# Shaping a nanobody against a bacterial DUSAM domain-containing protein

Our target is a bacterial DUSAM domain-containing protein, represented by this sequence: MSDDLDWTPVRALARRVRAGERLTLTNEVRELLERTASEVGISKTDSALAIAGVETAEALLLECARRIKEGSDRLTDALYRAKRYRLSGNLDSARQEMRDVLAVEVVPHYREIAESQLEDLEDEP

Our starting binder is a nanobody of 122 residues: EVQLLESGGGEVQPGGSLRLSCAASGSIDGVLRQSWYRQAPGKQREWVSTIFSSGFIFYAESVKGRFTISRDNAKNTLYLQMSSLRAEDTAVYYCARYVRSSGDPGELYDYWGQGTLVTVKP

Computed backbone of the complex, before any changes:
Amino acid sequence: MSDDLDWTPVRALARRVRAGERLTLTNEVRELLERTASEVGISKTDSALAIAGVETAEALLLECARRIKEGSDRLTDALYRAKRYRLSGNLDSARQEMRDVLAVEVVPHYREIAESQLEDLEDEP
Amino acid sequence: EVQLLESGGGEVQPGGSLRLSCAASGSIDGVLRQSWYRQAPGKQREWVSTIFSSGFIFYAESVKGRFTISRDNAKNTLYLQMSSLRAEDTAVYYCARYVRSSGDPGELYDYWGQGTLVTVKP
């Protein structure tokens, strides 16, 4: 059983900051940002430096939210196109959709999904 | 001790471009991050962009897609390429440097330049 990812708190906080609320850097917010940064492929060194100031912490928050949303959109679109290729018998294009995701995706969770899908497609006749 | 000197400001039409430079004295060693800030008349200083020692970069939402921060460590210089300039970009622009002290372990310092004026005509 893999650990569950819960990005609800980051999404909620990002919505508040985009609406104009200044981020308050409590210890809870710092912990949330460091954990989320690692989950979206941002190094510990970079996240630690970012949370040292409120402006860069806000930027880190918004970058985390961006990676989550853009990665989700990218993966969802690619999975849809791959399914259509697979049903039409074009397995090479289905595999290429997953490879195209892996060429740009930095979020480990989204990479793991794309890798699993590619592995399933390579097992098909 | 580090001294920072901005240059490259001036007057420009809307939609125009400028490149700001920030030359630093002293060593690049120990520099953890370098930033641009700006201050419009009557307003509080606003963060614009930061580049970390790793090369990781952040931008304020108001400038993302229009401004590019970069550095040349051999020249000890920080840059801000500004494009698609708007009237609200008018401000004095400051560079800043966040540095680990060579003295007491863990001591961190901010150094600031004197600023360069950018005016975007209305």

Let's look at the site, numbering each chain sequentially rather than by an antibody scheme. The target offers a mostly helical surface, where Leu49, Ala50, Ala59, Leu60 and Leu62 lie among Thr56 and the acidic Asp46, Glu55 and Glu63. A loop adds Ile42. The nanobody meets this surface mainly through CDR2, with help from CDR1 and the framework.

Every structure and every shift in binding here is computed by a model, not measured. Each mutant is built on the best design so far, which we call the template.

## S54G and F56W

We begin in the binder's CDR2, where Ser54 hydrogen-bonds to target Asp46, and Phe56 rests against target Ile42 and Asp46. With the template as the baseline, S54G with F56W sharply lowers predicted affinity. No reliable bound structure emerges. Glycine has no hydroxyl to offer, and tryptophan may be too bulky, but we cannot separate the two effects.

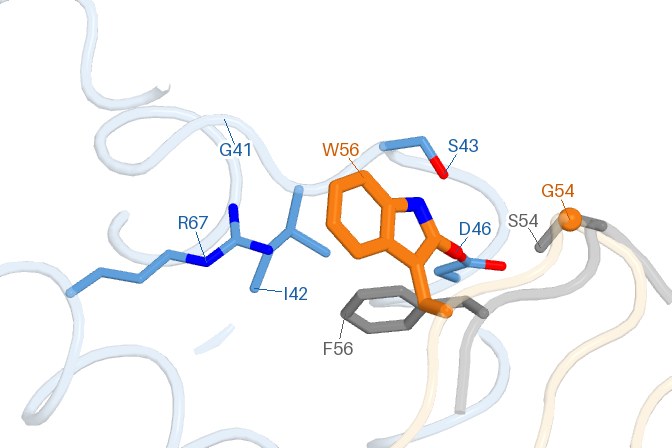
S54G and F56W near target Ile42, Asp46 and Arg67, with old side chains in gray, new ones in orange and target residues in blue. Each close-up shows one of several predicted models, with close polar atoms joined by dashes; a bond that most other predictions lack is treated as absent in the text.

## F58Y

Binder Phe58 lies across target Ala50, Ala59, Leu60 and Glu63, and F58Y adds a hydroxyl to its ring. The mutant's predicted grip on the target loosens greatly. Its placement is uncertain, but a plausible reading is that this largely nonpolar patch has little room for an added polar group.

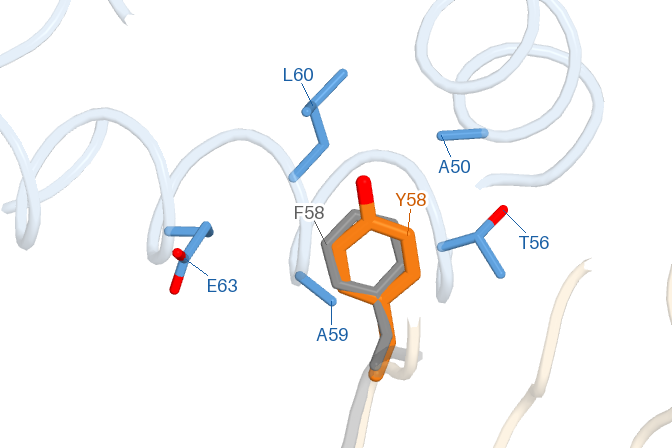
F58Y beside target Ala50, Thr56, Ala59, Leu60 and Glu63.

## L32Y

Over in CDR1, binder Leu32 touches target Leu49. Relative to the template, L32Y makes the nanobody a poorer predicted binder. We have no dependable contacts for the tyrosine, though its broad ring may disturb a close fit between the two leucines.

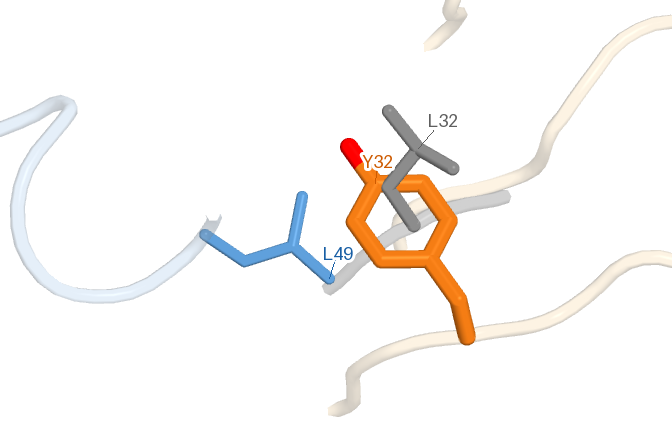
L32Y next to target Leu49.

## F52P

Here we examine F52P, which replaces a binder ring that covers target Asp46, Leu49 and Ala50. Predicted binding is greatly diminished, and the model cannot settle on a complex. Proline offers less surface and restricts the backbone, so it may both shrink the contact and distort CDR2.

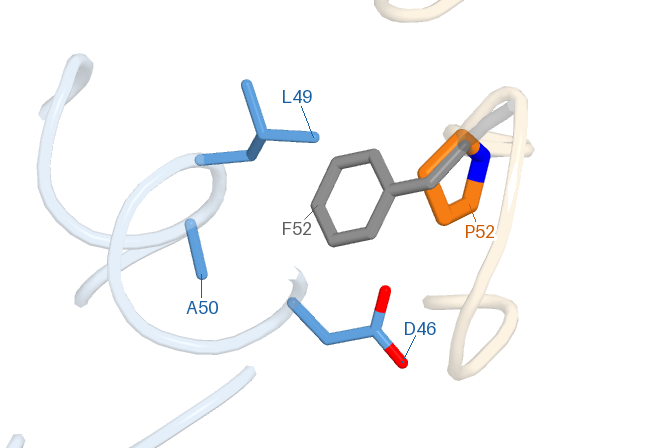
F52P, laid onto the template's pose, with target Asp46, Leu49 and Ala50.

## T50Q and F52N

Two changes are now made to the binder: T50Q, where threonine touches target Thr56, and F52N, at the ring over target Asp46, Leu49 and Ala50. The predicted outcome is a steep decline, with no convincing bound arrangement. A polar asparagine probably suits that leucine and alanine poorly, although the longer glutamine could also be responsible.

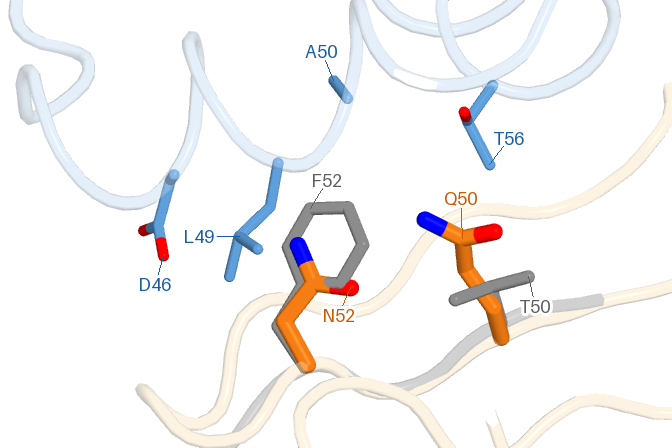
T50Q and F52N, laid onto the template's pose, with target Asp46, Leu49, Ala50 and Thr56.

## F52L and F56R

This mutant replaces both binder rings that meet target Asp46: Phe52, which also covers target Leu49 and Ala50, and Phe56, which reaches target Ile42. Relative to the template, the pair seems to strongly disfavor complex formation in the model. No trustworthy geometry results. Arginine might look like a natural partner for aspartate, but any such attraction apparently fails to make up for what is lost.

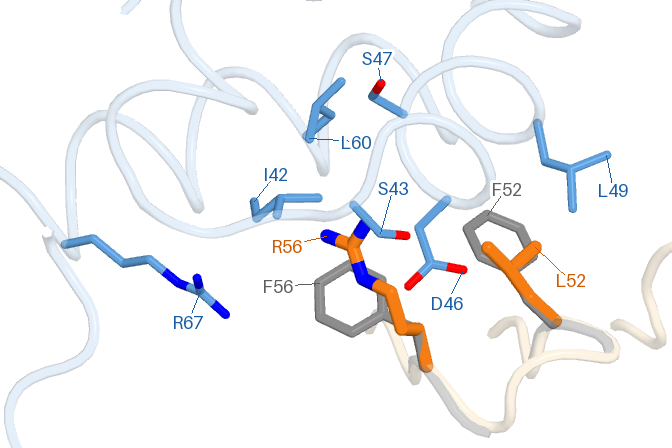
F52L and F56R, laid onto the template's pose, near target Ile42, Asp46, Leu49, Leu60 and Arg67.

## R33H

Binder Arg33 donates a hydrogen bond to the backbone of target Leu49. Against the template, which is still our starting design, R33H lowers predicted affinity. The histidine's contacts cannot be read with confidence, but its short, rigid ring may adapt to this spot less well than a flexible chain.

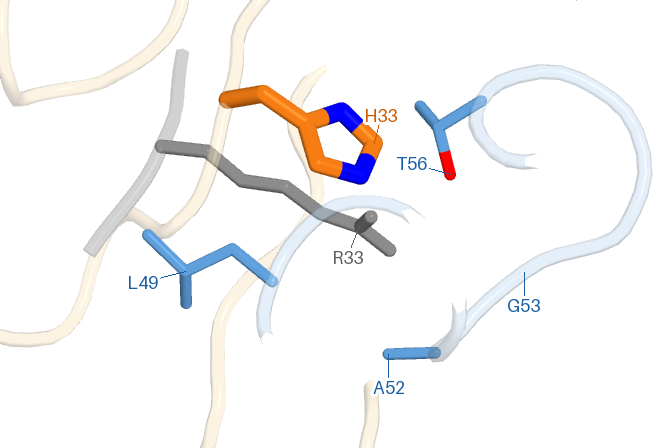
R33H with target Leu49, Ala52, Gly53 and Thr56.

## F52L

Now take F52L alone, replacing the binder ring over target Asp46, Leu49 and Ala50. The predicted grip tightens greatly, and this mutant becomes the template.

The leucine keeps target Asp46 and Leu49 but lets go of Ala50. Elsewhere, binder Arg33 gains contact with target Ala52, and binder Phe58 loses target Glu63. Perhaps the smaller side chain lets these particular neighbors settle more comfortably. Looking back, we can now suspect F56R as the harmful half of the earlier pair.

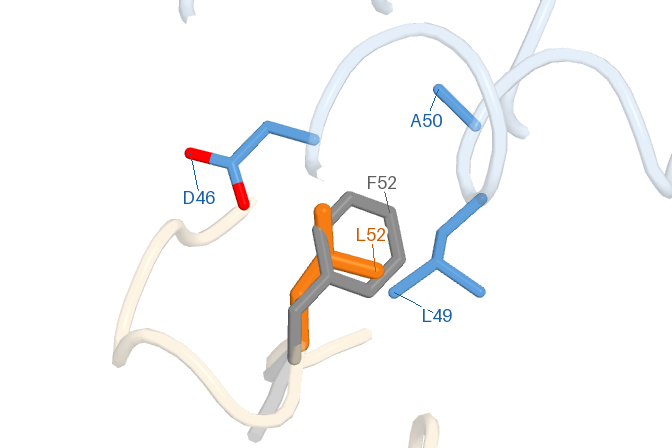
F52L against target Asp46, Leu49 and Ala50.

## F58I

In the new template, binder Phe58 sits on target Ala50, Thr56, Ala59 and Leu60. F58I makes the nanobody a far poorer predicted binder, with no clear docking position. Isoleucine is still hydrophobic, so shape is the likely problem: it is shorter and branches right next to the backbone.

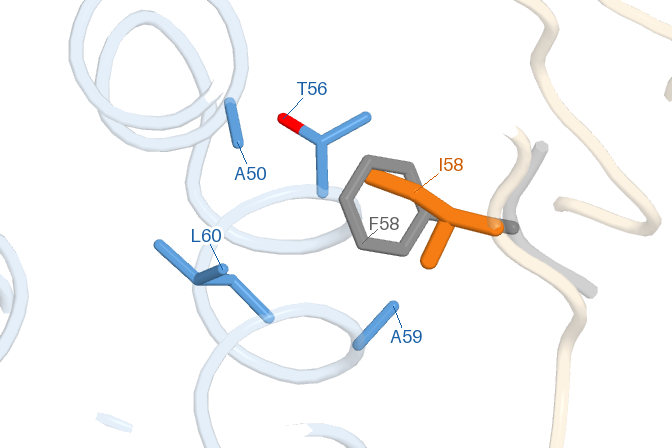
F58I facing target Ala50, Thr56, Ala59 and Leu60.

## R33M and F58L

Here we examine R33M with F58L. Binder Arg33 currently hydrogen-bonds to target Thr56 and the Leu49 backbone and touches Ala52, while binder Phe58 covers target Ala50, Thr56, Ala59 and Leu60. Predicted binding is enhanced, and both changes go into the template.

The methionine leans on target Leu49, and the leucine on target Thr56 and Ala59. Binder Phe56 gains target Leu60, while binder Thr50 parts from target Thr56. Arginine's hydrogen bonds are evidently dispensable in this combination. Leucine branches farther out than isoleucine and may better mimic phenylalanine, but neither change can take the credit alone.

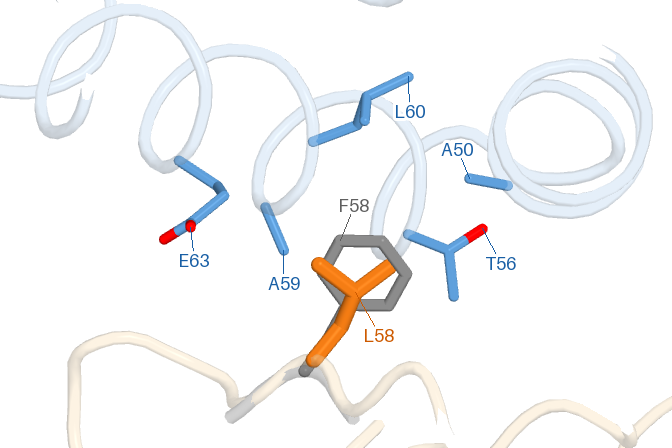
F58L among target Ala50, Thr56, Ala59, Leu60 and Glu63.

## L52G

A single change is made to the binder: L52G removes the side chain touching target Asp46 and Leu49. The outcome for predicted binding is a large decline. The complex becomes ill-defined, probably because glycine leaves a gap and makes CDR2 more flexible.

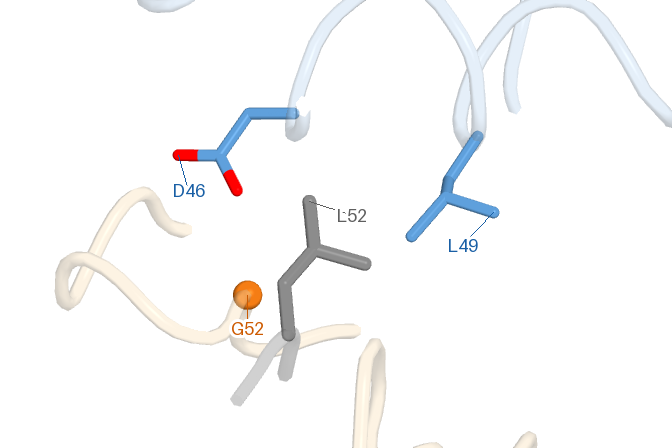
L52G beside target Asp46 and Leu49.

## L52F and L58V

Binder Leu52 touches target Asp46 and Leu49, and binder Leu58 touches target Thr56 and Ala59. Relative to the template, L52F with L58V seems to strongly disfavor the modelled complex.

The phenylalanine meets target Leu49 and Ala50 but misses Asp46, and the valine holds only target Ala59. Binder Phe56 picks up target Glu63. Valine's short, early-branching shape recalls isoleucine and makes it a suspect, though this pair does not isolate it.

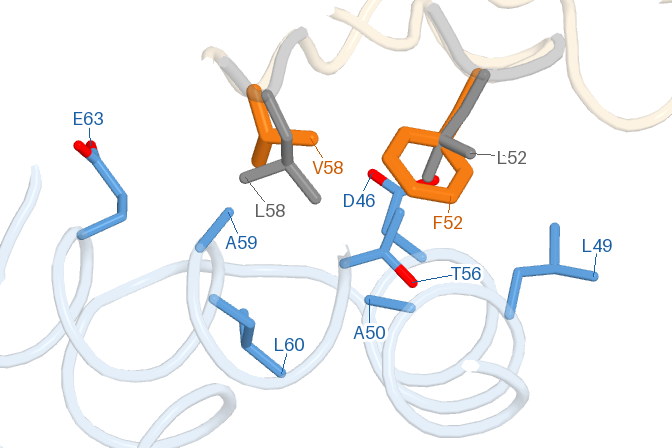
L52F and L58V with target Asp46, Leu49, Ala50, Thr56 and Ala59.

## L52V and L58D

We vary the same binder leucines again, one on target Asp46 and Leu49, the other on target Thr56 and Ala59. With the template as the baseline, L52V with L58D greatly lowers predicted affinity, and no credible complex appears. Aspartate would bring a negative charge to a nonpolar patch near target Glu63, and valine may be too short to fill its own place.

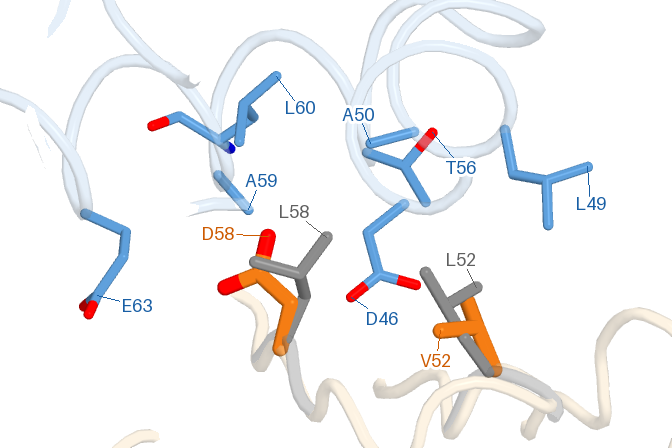
L52V and L58D, laid onto the template's pose, near target Asp46, Leu49, Thr56, Ala59 and Glu63.

## Y59D

Binder Tyr59 only grazes target Ala59. The predicted grip of the Y59D mutant neither tightens nor loosens appreciably, so the template stays. The aspartate is just as peripheral, which probably explains the tolerance. Binder Leu58 gains contact with target Ala50, to no evident benefit.

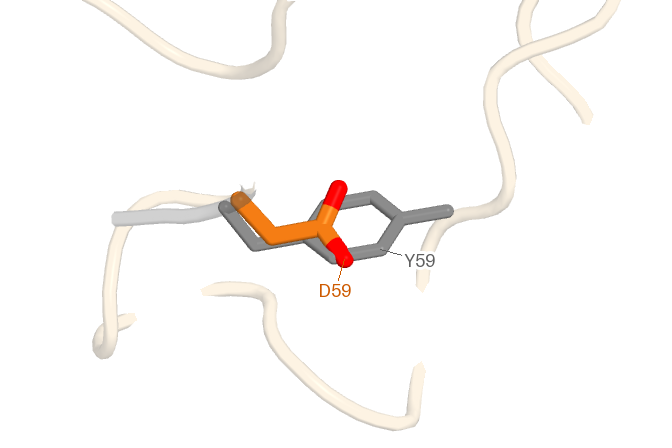
Y59D, with no target residue close enough to be drawn.

## L52F and Y98L

Binder Leu52 rests on target Asp46 and Leu49, while Tyr98, in CDR3, has no consistent contact with the target. Relative to the template, L52F with Y98L makes the nanobody a better predicted binder, and we carry both forward.

The restored ring covers target Asp46, Leu49 and Ala50, and binder Leu98 just brushes target Leu49. Binder Leu58 trades target Thr56 for Leu60 and Glu63, binder Phe56 also reaches Glu63, and binder Met33 leaves target Leu49. Why does phenylalanine do well where leucine earlier beat it? Binder positions 33, 58 and 98 all differ now, so the preference may depend on its surroundings, or Y98L may supply the gain.

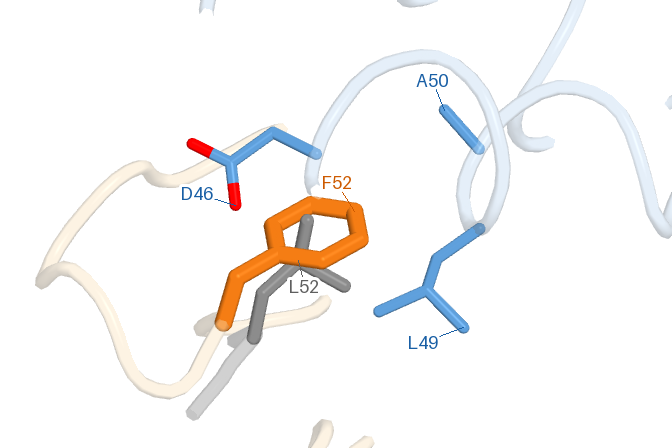
L52F over target Asp46, Leu49 and Ala50.

## L58N and L98D

Here we examine L58N with L98D. Binder Leu58 lies against target Ala59, Leu60 and Glu63, and binder Leu98 skims target Leu49. Predicted binding is severely diminished, leaving no reliable contacts to inspect. Both changes put polar groups near hydrophobic target residues, and either could be costly to shield from water.

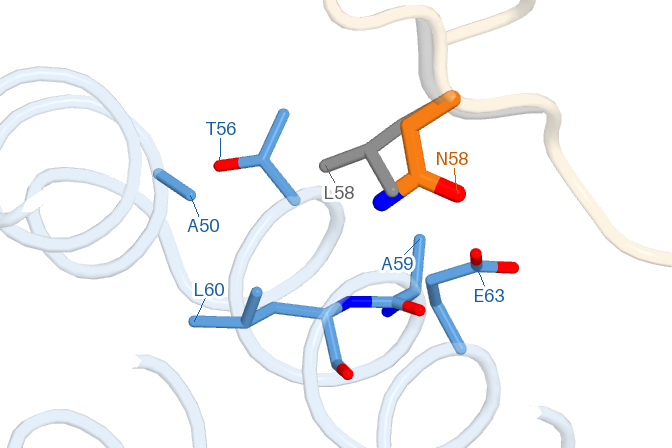
L58N, laid onto the template's pose, with target Ala50, Thr56, Ala59, Leu60 and Glu63.

## Y59W

The binder now receives Y59W, enlarging a side chain that scarcely reaches target Ala59. The predicted outcome is essentially no change, and we keep the template. Binder Leu58 regains target Thr56, but the tryptophan stays at the margin, where its extra surface probably goes unused.

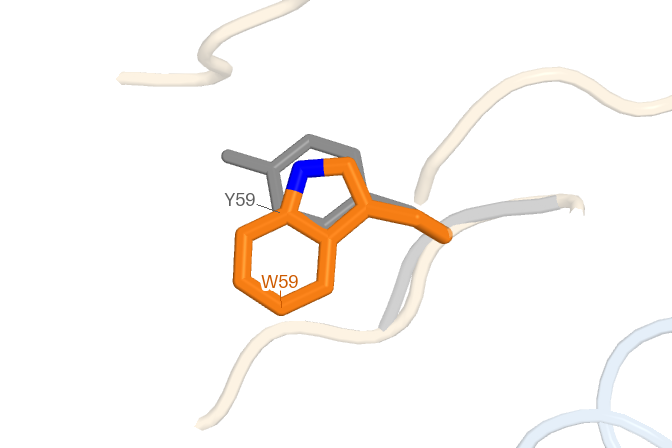
Y59W, with no target residue near enough to appear.

## F52Y

F52Y adds a hydroxyl to the binder ring covering target Asp46, Leu49 and Ala50. Relative to the template, it seems to leave predicted complex formation about the same, and it is not adopted. Tyrosine keeps those partners, though binder Leu32 loses target Leu49. The hydroxyl presumably finds room here, unlike at binder position 58.

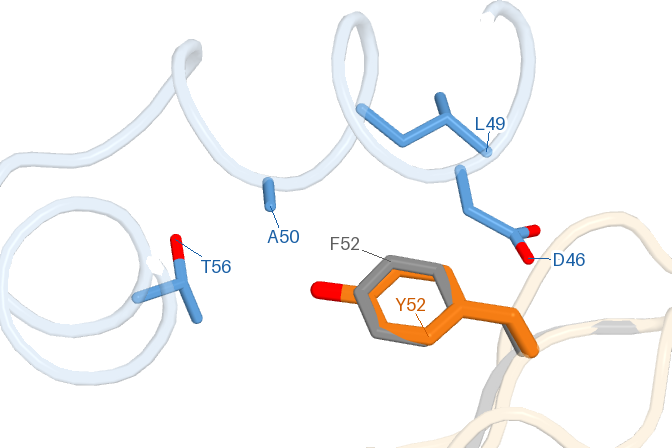
F52Y with target Asp46, Leu49, Ala50 and Thr56.

## R33M, F58L and Y98L together

The best design overall carries R33M, F58L and Y98L, with position 52 back at phenylalanine. It is predicted to bind far better than the start, and its interface is modelled with confidence.

Here is its sequence: EVQLLESGGGEVQPGGSLRLSCAASGSIDGVLMQSWYRQAPGKQREWVSTIFSSGFILYAESVKGRFTISRDNAKNTLYLQMSSLRAEDTAVYYCARLVRSSGDPGELYDYWGQGTLVTVKP

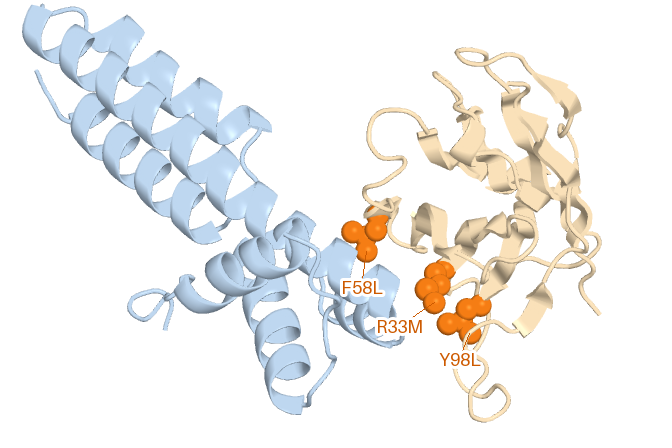
The whole final complex, with the target in pale blue, the binder in pale orange and the side chains changed by R33M, F58L and Y98L as orange spheres.

So what does this target want? Despite its acidic residues, the predictions favor well-fitted hydrophobic side chains, chiefly in CDR2. Binder position 52 needs substantial cover for target Asp46 and Leu49, from leucine, phenylalanine or tyrosine according to its neighbors. Position 58, over target Ala59 and Leu60, is choosier: leucine, introduced alongside Met33, fares best, while tyrosine and isoleucine fare badly.

Around that center, the favored design keeps binder Phe56 on target Ile42, Asp46, Leu60 and Glu63, the Ser54 hydroxyl on target Asp46, and Leu32 on target Leu49. It also has nonpolar side chains at binder positions 33 and 98, though their separate contributions are unknown. Framework Trp47 and Glu61 make contacts that remain untested, and binder position 59 accepts very different residues.

The predictions argue against glycine or proline at binder position 52, tyrosine at 32, histidine at 33 and arginine at 56. On the weaker evidence of paired changes, they also discourage valine and small polar or charged side chains at 52 and 58.